# Designing a nanobody against a Clostridium DUF2922 protein

The target is a DUF2922 domain-containing protein from Clostridium.

Target sequence: MAKDLVMTFINTKGSKSNMTVKNVKDNLTTEQISNVMDLIVGKNIFETKQGDFISKSGAVLVETTKTKYNIEN

Starting nanobody, numbered sequentially like the target: QVQLVESGGRLVQTGGSLRLSCAASGDTSNLFLMGWFRQAPGKEREFVAAIRWRGGRTYYADSVAGRFTISRDNAKNTVALQMNSLKPEDTAIYYCAAVIETSDTNWIAYWGQGTQVTVSS

In silico complex, binder last:
């Protein structure tokens, strides 16, 4: 199963911006996620059309399951 | 999807130099950032350096500032990390990362498999 981390930030225009990290490990803690988000805000590495990321808003882990159907010609 | 392949990790002596490289392939048309993280045994993965794909602005962790230089080749979708004045504390697996902009408010980050750097005395 693929697990992706979606981190949500508030930008200077007051709207939400999302950064998705693909294929994260199962044992992430809230503290680890919060520290990474603090780094992203503090270094201001996302200079976006919506402005800078100015605060953390939330994080969710998204799990995806694929079921393959064998379709014959 | 984006695939990342790191290269250049090896054993070097304290005070030595090493150059890492990472190539991005796949859906790279909206590449936003590339960079490096590292993870030493028993420690959390930590940020090392990043470069904006347009404009070339660079970012460094305090622990490597002045010793490491990140650069890019936009035509080849590659990033390099020049590491000088290496210390035993720089020993880690170095991971390449790439960030793709998918909309004005959405980005996706991908990771490479890592390349081992070992600094001995």

All structures and effects on binding described here are predicted by computer, not measured in an experiment.

## The CDR loops around target I45 and F46

What happens with L to F at position 33 and N to Y at position 106? The variant ranks worse than the baseline, the best design so far, which is still the starting nanobody. In CDR1, L33 touches target I45 and F46, whereas F33 reaches only I45. In CDR3, Y106 rests against target N18 without the hydrogen bond that N106 makes. Either edit could be responsible.

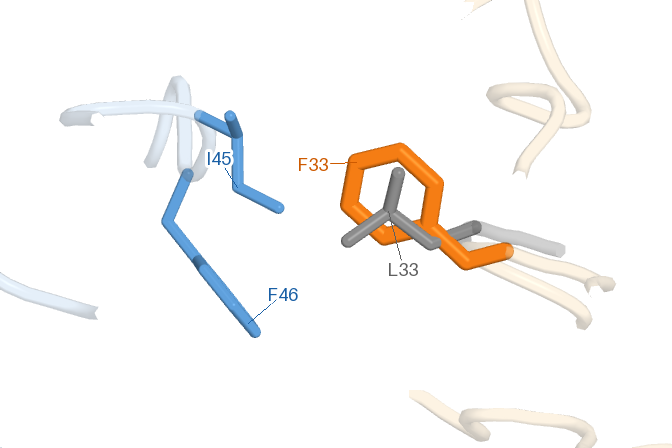
L to F at position 33 beside target I45 and F46, with the old side chain gray, the new one orange and target residues blue. Only one of the repeated predictions is pictured each time, with dashes for its possible hydrogen bonds; the text counts only contacts that most of the models share.

What if L to F at position 33 is paired with R to Y at position 57? The ranking is about the same, so the baseline stays. This time F33 keeps both target I45 and F46 as partners. In CDR2, Y57 gives up the arginine's salt bridge to target E47 and finds no lasting contact, which suggests that this bridge is dispensable.

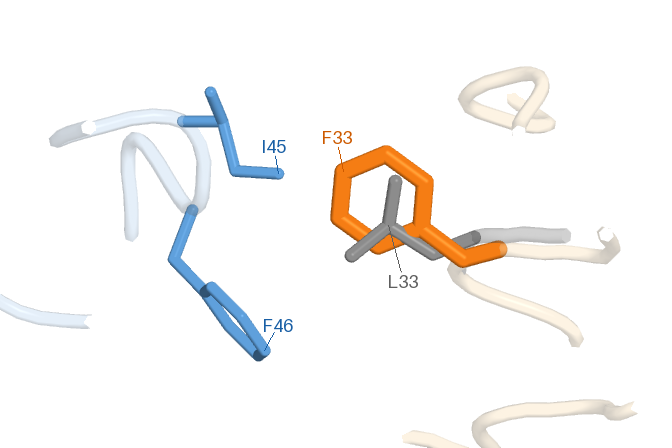
L to F at position 33, shown with target I45 and F46.

## CDR3 along the target strand, CDR1 and CDR2 at the loop

How does A to L at position 109 fare? It ranks better and becomes the baseline. The binder's A109 touches target V21 and forms backbone hydrogen bonds with T20 and K22. Leucine loses the K22 bond but reaches M19 as well as V21, plausibly covering more of this hydrophobic patch. The binder's framework also engages: its F37 meets target L39, its E44 hydrogen-bonds to target N35, and its F47 touches target I45.

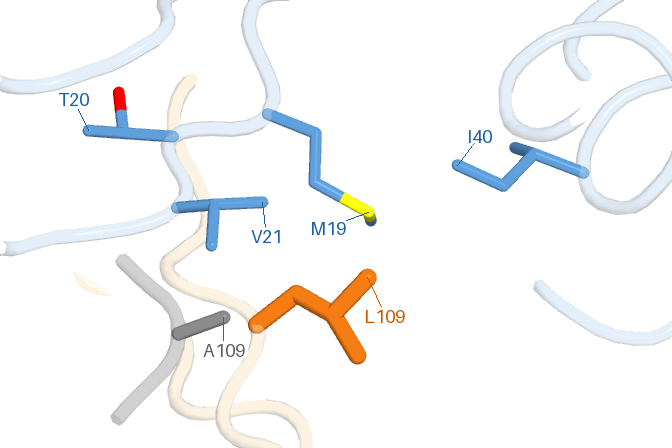
A to L at position 109 among target M19, T20, V21 and I40.

What comes of F to H at position 32 together with R to L at position 52? This variant ranks better, and both edits are carried forward. Where the binder's F32 leans on target F46, histidine offers a polar ring that hydrogen-bonds to that residue's backbone. In CDR2, L52 replaces a salt bridge to target E47 with nonpolar contact against the same residue. This variant alone cannot divide the credit.

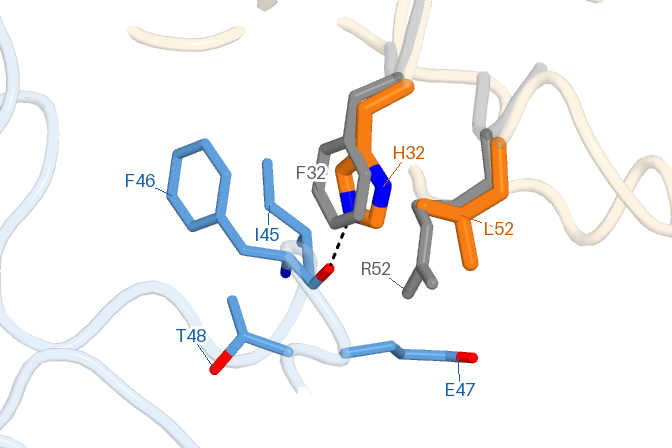
R to L at position 52 and F to H at position 32, near target I45, F46, E47 and T48.

What does D to P at position 104 do? The ranking hardly moves, and the edit is not kept. The binder's D104, in CDR3, forms a salt bridge with target K49, while proline only grazes target S17 and Q50. Charge pairs exposed to water often contribute little, which may be the case here.

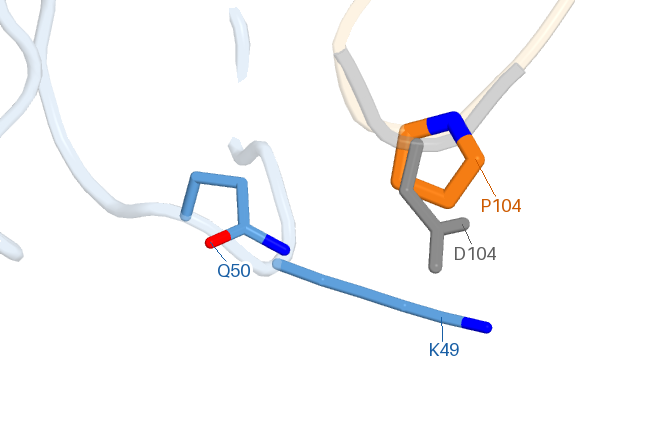
D to P at position 104 beside target K49 and Q50.

How do L to Y at position 33 and I to Y at position 108 work together? The variant ranks far worse. Y33 keeps the leucine's contacts with target I45 and F46 and adds a hydrogen bond to the I45 backbone. Y108 touches target T20 as well as the isoleucine's partner, K22. However, the binder's H32 loses its bond to target F46, and its L52 leaves target E47. One or both rings may be displacing useful neighbors.

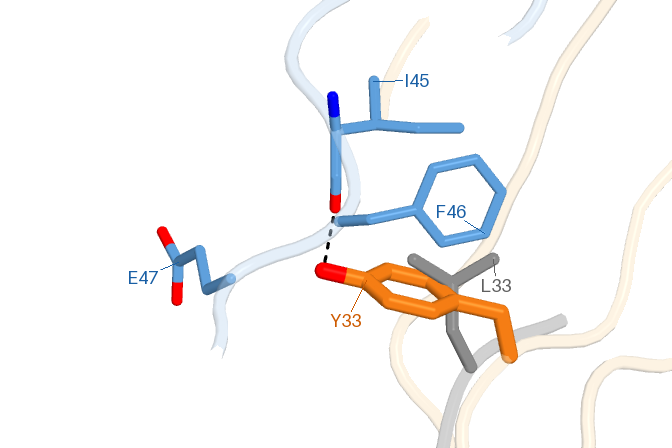
L to Y at position 33 with target I45, F46 and E47.

And R to S at position 57? It ranks level with the baseline, which is retained. The short serine only brushes target E47, so the arginine's salt bridge disappears with no other contact changing. As with tyrosine here, the design seems to manage without that charge pair.

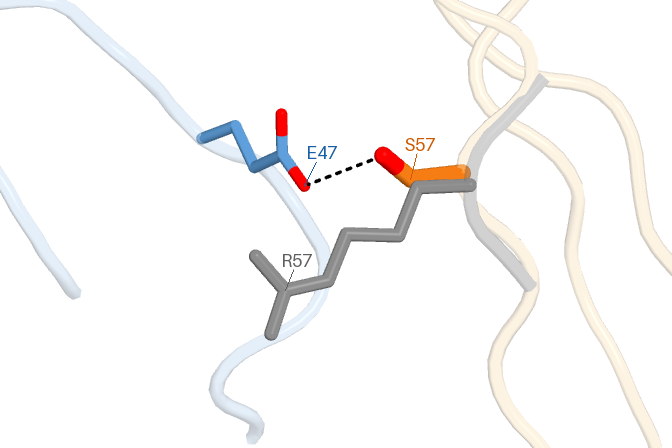
R to S at position 57 next to target E47.

What follows from L to A at position 109? The variant ranks far worse. Alanine recovers the backbone bond to target K22 but no longer reaches target M19. The binder's F37 and R45 also leave target L39, and its E44 loses target N35. This single reversal supports the idea that leucine both covers the hydrophobic patch and helps seat the framework against the target's helix.

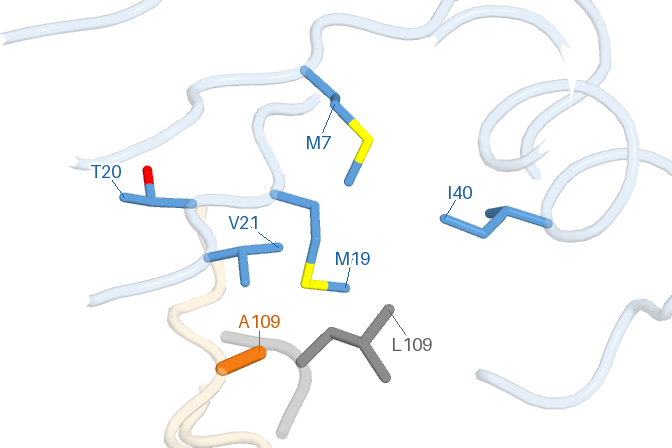
L to A at position 109 among target M7, M19, T20, V21 and I40.

## Around target E47, K49 and Q50

What is the effect of L to G at position 52 with D to E at position 104? Together they rank far worse. Glycine has no side chain to replace the leucine's contact with target E47, while E104 preserves the salt bridge to target K49. The binder's W107 also loses target F53, and its W111 loses target L39. Since position 104 tolerates proline, glycine is the likelier cause, though it is not tested alone.

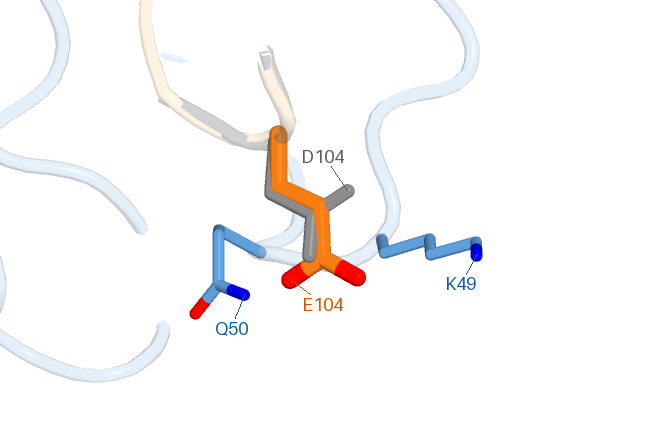
D to E at position 104 beside target K49 and Q50.

Does T to H at position 105 change anything? The variant ranks about the same and is set aside. Like the threonine, this CDR3 histidine touches target Q50 and makes a backbone hydrogen bond with target N18. It adds a bond to target S15, perhaps too exposed to water to offer a net gain.

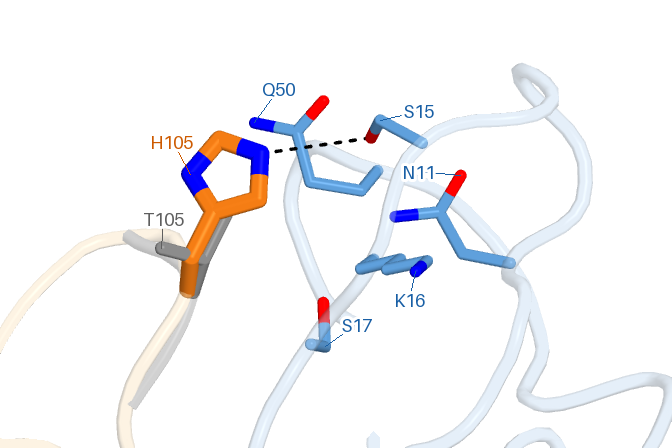
T to H at position 105, surrounded by target N11, S15, K16, S17 and Q50.

What about T to Y at position 105 combined with L to V at position 109? This pair ranks far worse. Y105 keeps the backbone bond to target N18, touches target S15 and adds a hydrogen bond to Q50. V109 still meets target M19 but loses V21, and the binder's F37, E44 and R45 lose their hold on the target's helix. The same framework losses occur with alanine at 109, pointing to the shorter side chain without clearing the tyrosine.

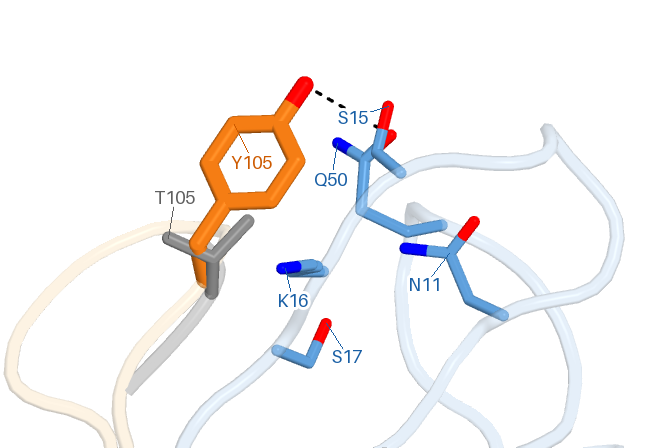
T to Y at position 105, surrounded by target N11, S15, K16, S17 and Q50.

## The binder's contacts with target F46 and E47

How does the design respond to H to D at position 32? It ranks far worse. The histidine's hydrogen bond to the target F46 backbone disappears, and aspartate makes no stable contact. A carboxylate cannot donate a hydrogen bond to a backbone carbonyl, and it may also be repelled by nearby target E47.

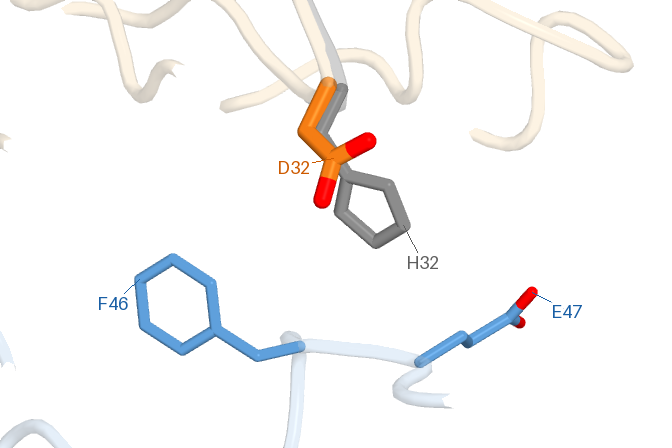
H to D at position 32 near target F46 and E47.

Where does V to Q at position 99 leave the design? The variant ranks far worse. In CDR3, V99 only skims target M19 and F46, while the longer glutamine presses against both. The binder's H32 switches its backbone partner from target F46 to E47, its L33 loses F46, and its L52 loses E47. A polar amide between hydrophobic side chains probably fits poorly and disturbs the neighboring loops.

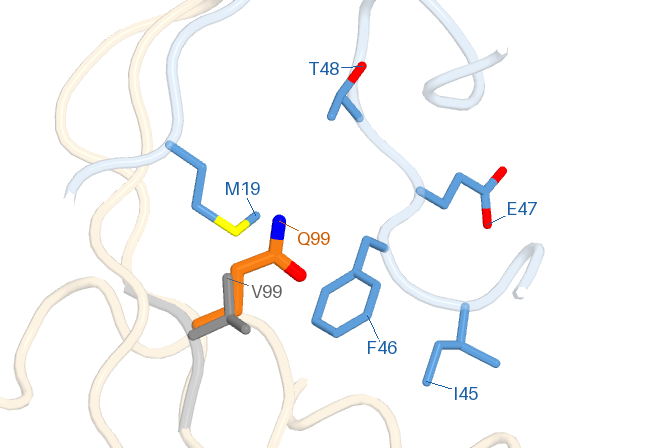
V to Q at position 99 among target M19, I45, F46, E47 and T48.

What happens with L to R at position 52? The result ranks worse. Arginine restores the salt bridge with target E47, but the binder's L33 loses target F46, and its R45 and W111 lose target L39. This reversal shows that leucine itself helps when histidine is at 32. With the glycine variant, it suggests that a medium-sized nonpolar side chain suits this spot.

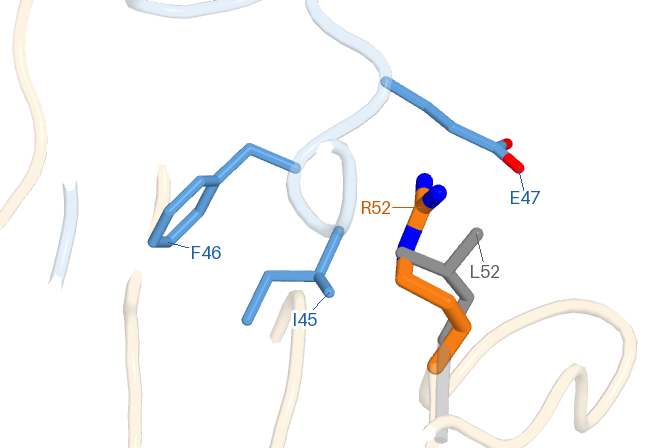
L to R at position 52 beside target I45, F46 and E47.

## Contacts with the target strand and with I45 and F46

How do L to N at position 109 and Y to P at position 110 fare? The variant ranks far worse, and no reliable binding arrangement is predicted. In the baseline, L109 covers target M19 and V21 and bonds to the T20 backbone, while Y110 only grazes target K22. Asparagine is a polar match for a greasy patch, and proline could distort the CDR3 backbone. Neither explanation can be checked against new contacts.

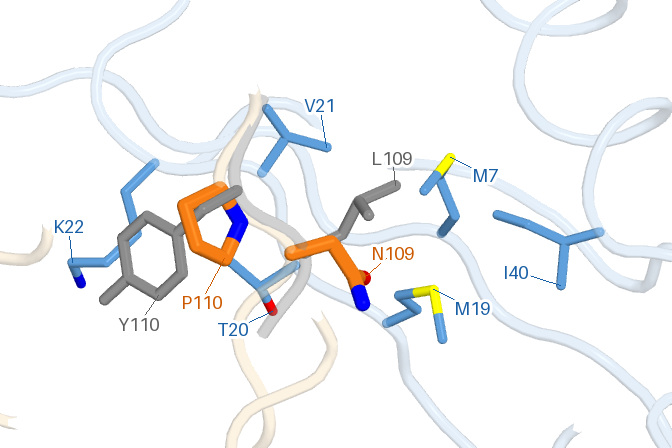
L to N at position 109 and Y to P at position 110, overlaid on the baseline pose with target M19, T20, V21 and K22.

What results from Y to D at position 59 with I to L at position 108? The ranking is essentially unchanged, and neither edit is kept. In CDR2, D59 still touches target I45 but lacks the tyrosine's hydrogen bond to target E47. L108 keeps target K22 and adds T20. Elsewhere, the binder's L52 gains target I45 while its F47 loses it, so gains and losses may balance.

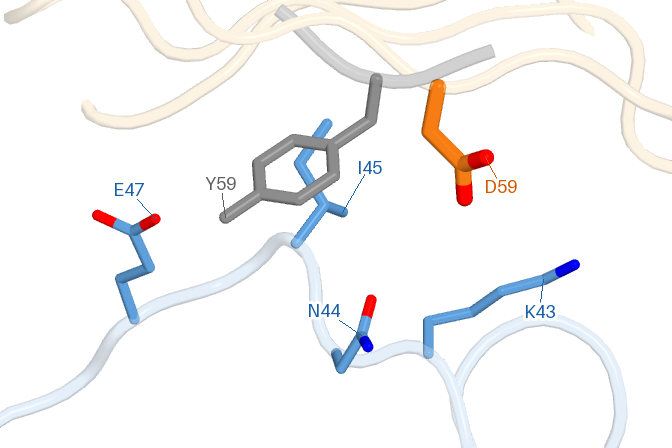
Y to D at position 59 near target K43, N44, I45 and E47.

And Y to V at position 59 alone? This ranks far worse. Valine touches target K43 and I45 but cannot hydrogen-bond to E47. The binder's H32 loses its bond to target F46, and its E44 and R45 lose target N35 and L39. The aspartate variant also lacks the E47 bond, so that loss is an incomplete explanation, and the wider shift may matter more.

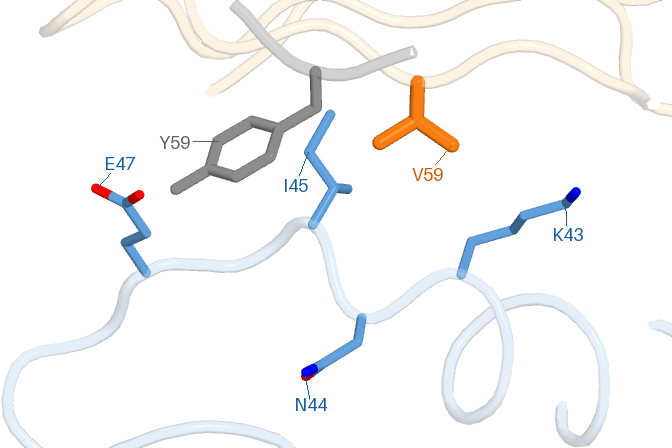
Y to V at position 59 near target K43, N44, I45 and E47.

What does L to Y at position 33 do alongside L to D at position 109? The variant ranks far worse, and its placement on the target is uncertain. Both edits replace leucines that touch hydrophobic target residues: I45 and F46 for position 33, M19 and V21 for position 109. Burying a charge at 109 would probably be costly, but tyrosine at 33 also appears in another low-ranking variant, so either may contribute.

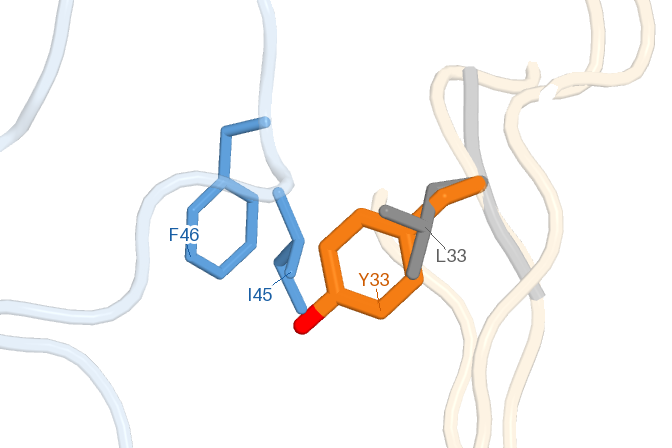
L to Y at position 33, overlaid on the baseline pose with target I45 and F46.

How does H to L at position 32 turn out? It ranks far worse, with no trustworthy model of the complex. Leucine cannot supply the histidine's side-chain hydrogen bond to the target F46 backbone. Yet the earlier phenylalanine lacks that bond too and still sits against F46, so a flat ring may matter as well.

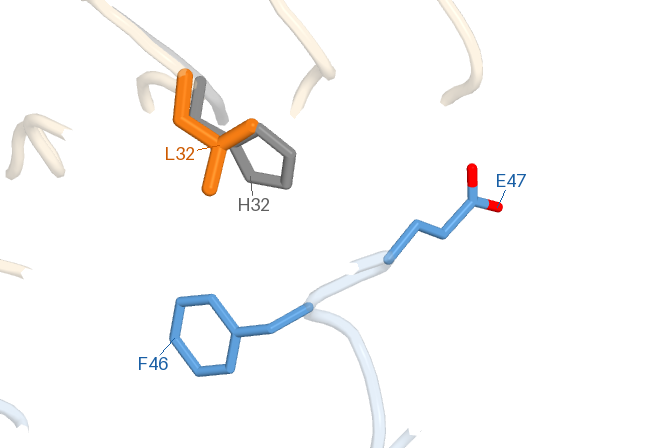
H to L at position 32 near target F46 and E47.

## The whole interface

The best design carries A to L at position 109, F to H at position 32 and R to L at position 52. It ranks far better than the starting nanobody, and its interface is predicted with confidence.

Final sequence: QVQLVESGGRLVQTGGSLRLSCAASGDTSNLHLMGWFRQAPGKEREFVAAILWRGGRTYYADSVAGRFTISRDNAKNTVALQMNSLKPEDTAIYYCAAVIETSDTNWILYWGQGTQVTVSS

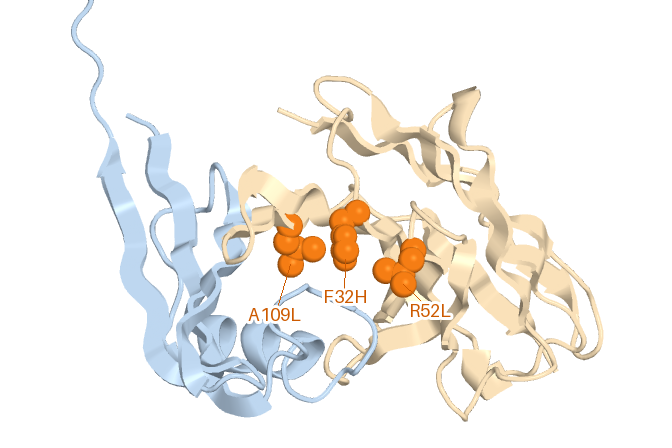
The final complex, with the target pale blue, the binder pale orange and side chains that differ from the start as orange spheres.

The predictions favor a CDR3 that pairs with the target's strand, using backbone hydrogen bonds from binder positions 105, 107 and 109 to target N18 and T20. Leucine at 109 is the best-supported choice, covering target M19 and V21, while every variant with a smaller or polar residue there ranks lower. The binder's W107 lies against target M19, T48 and F53, and its framework meets the helix at target N35 and L39, though these binder residues are never edited.

At the target's I45 to E47 loop, the predictions favor histidine at binder position 32 over aspartate or leucine, and leucine at 52 over arginine. They support keeping leucine at 33, a small nonpolar valine at 99 and tyrosine at 59. Glutamine at 99 and valine at 59 are best avoided, and tyrosine at 33 and glycine at 52 are suspect, although tested only in pairs.

Binder positions 57, 104 and 105 appear more forgiving. For predicted binding, this target seems to reward well-fitted hydrophobic side chains and bonds to its backbone more than salt bridges or extra contacts at the edge.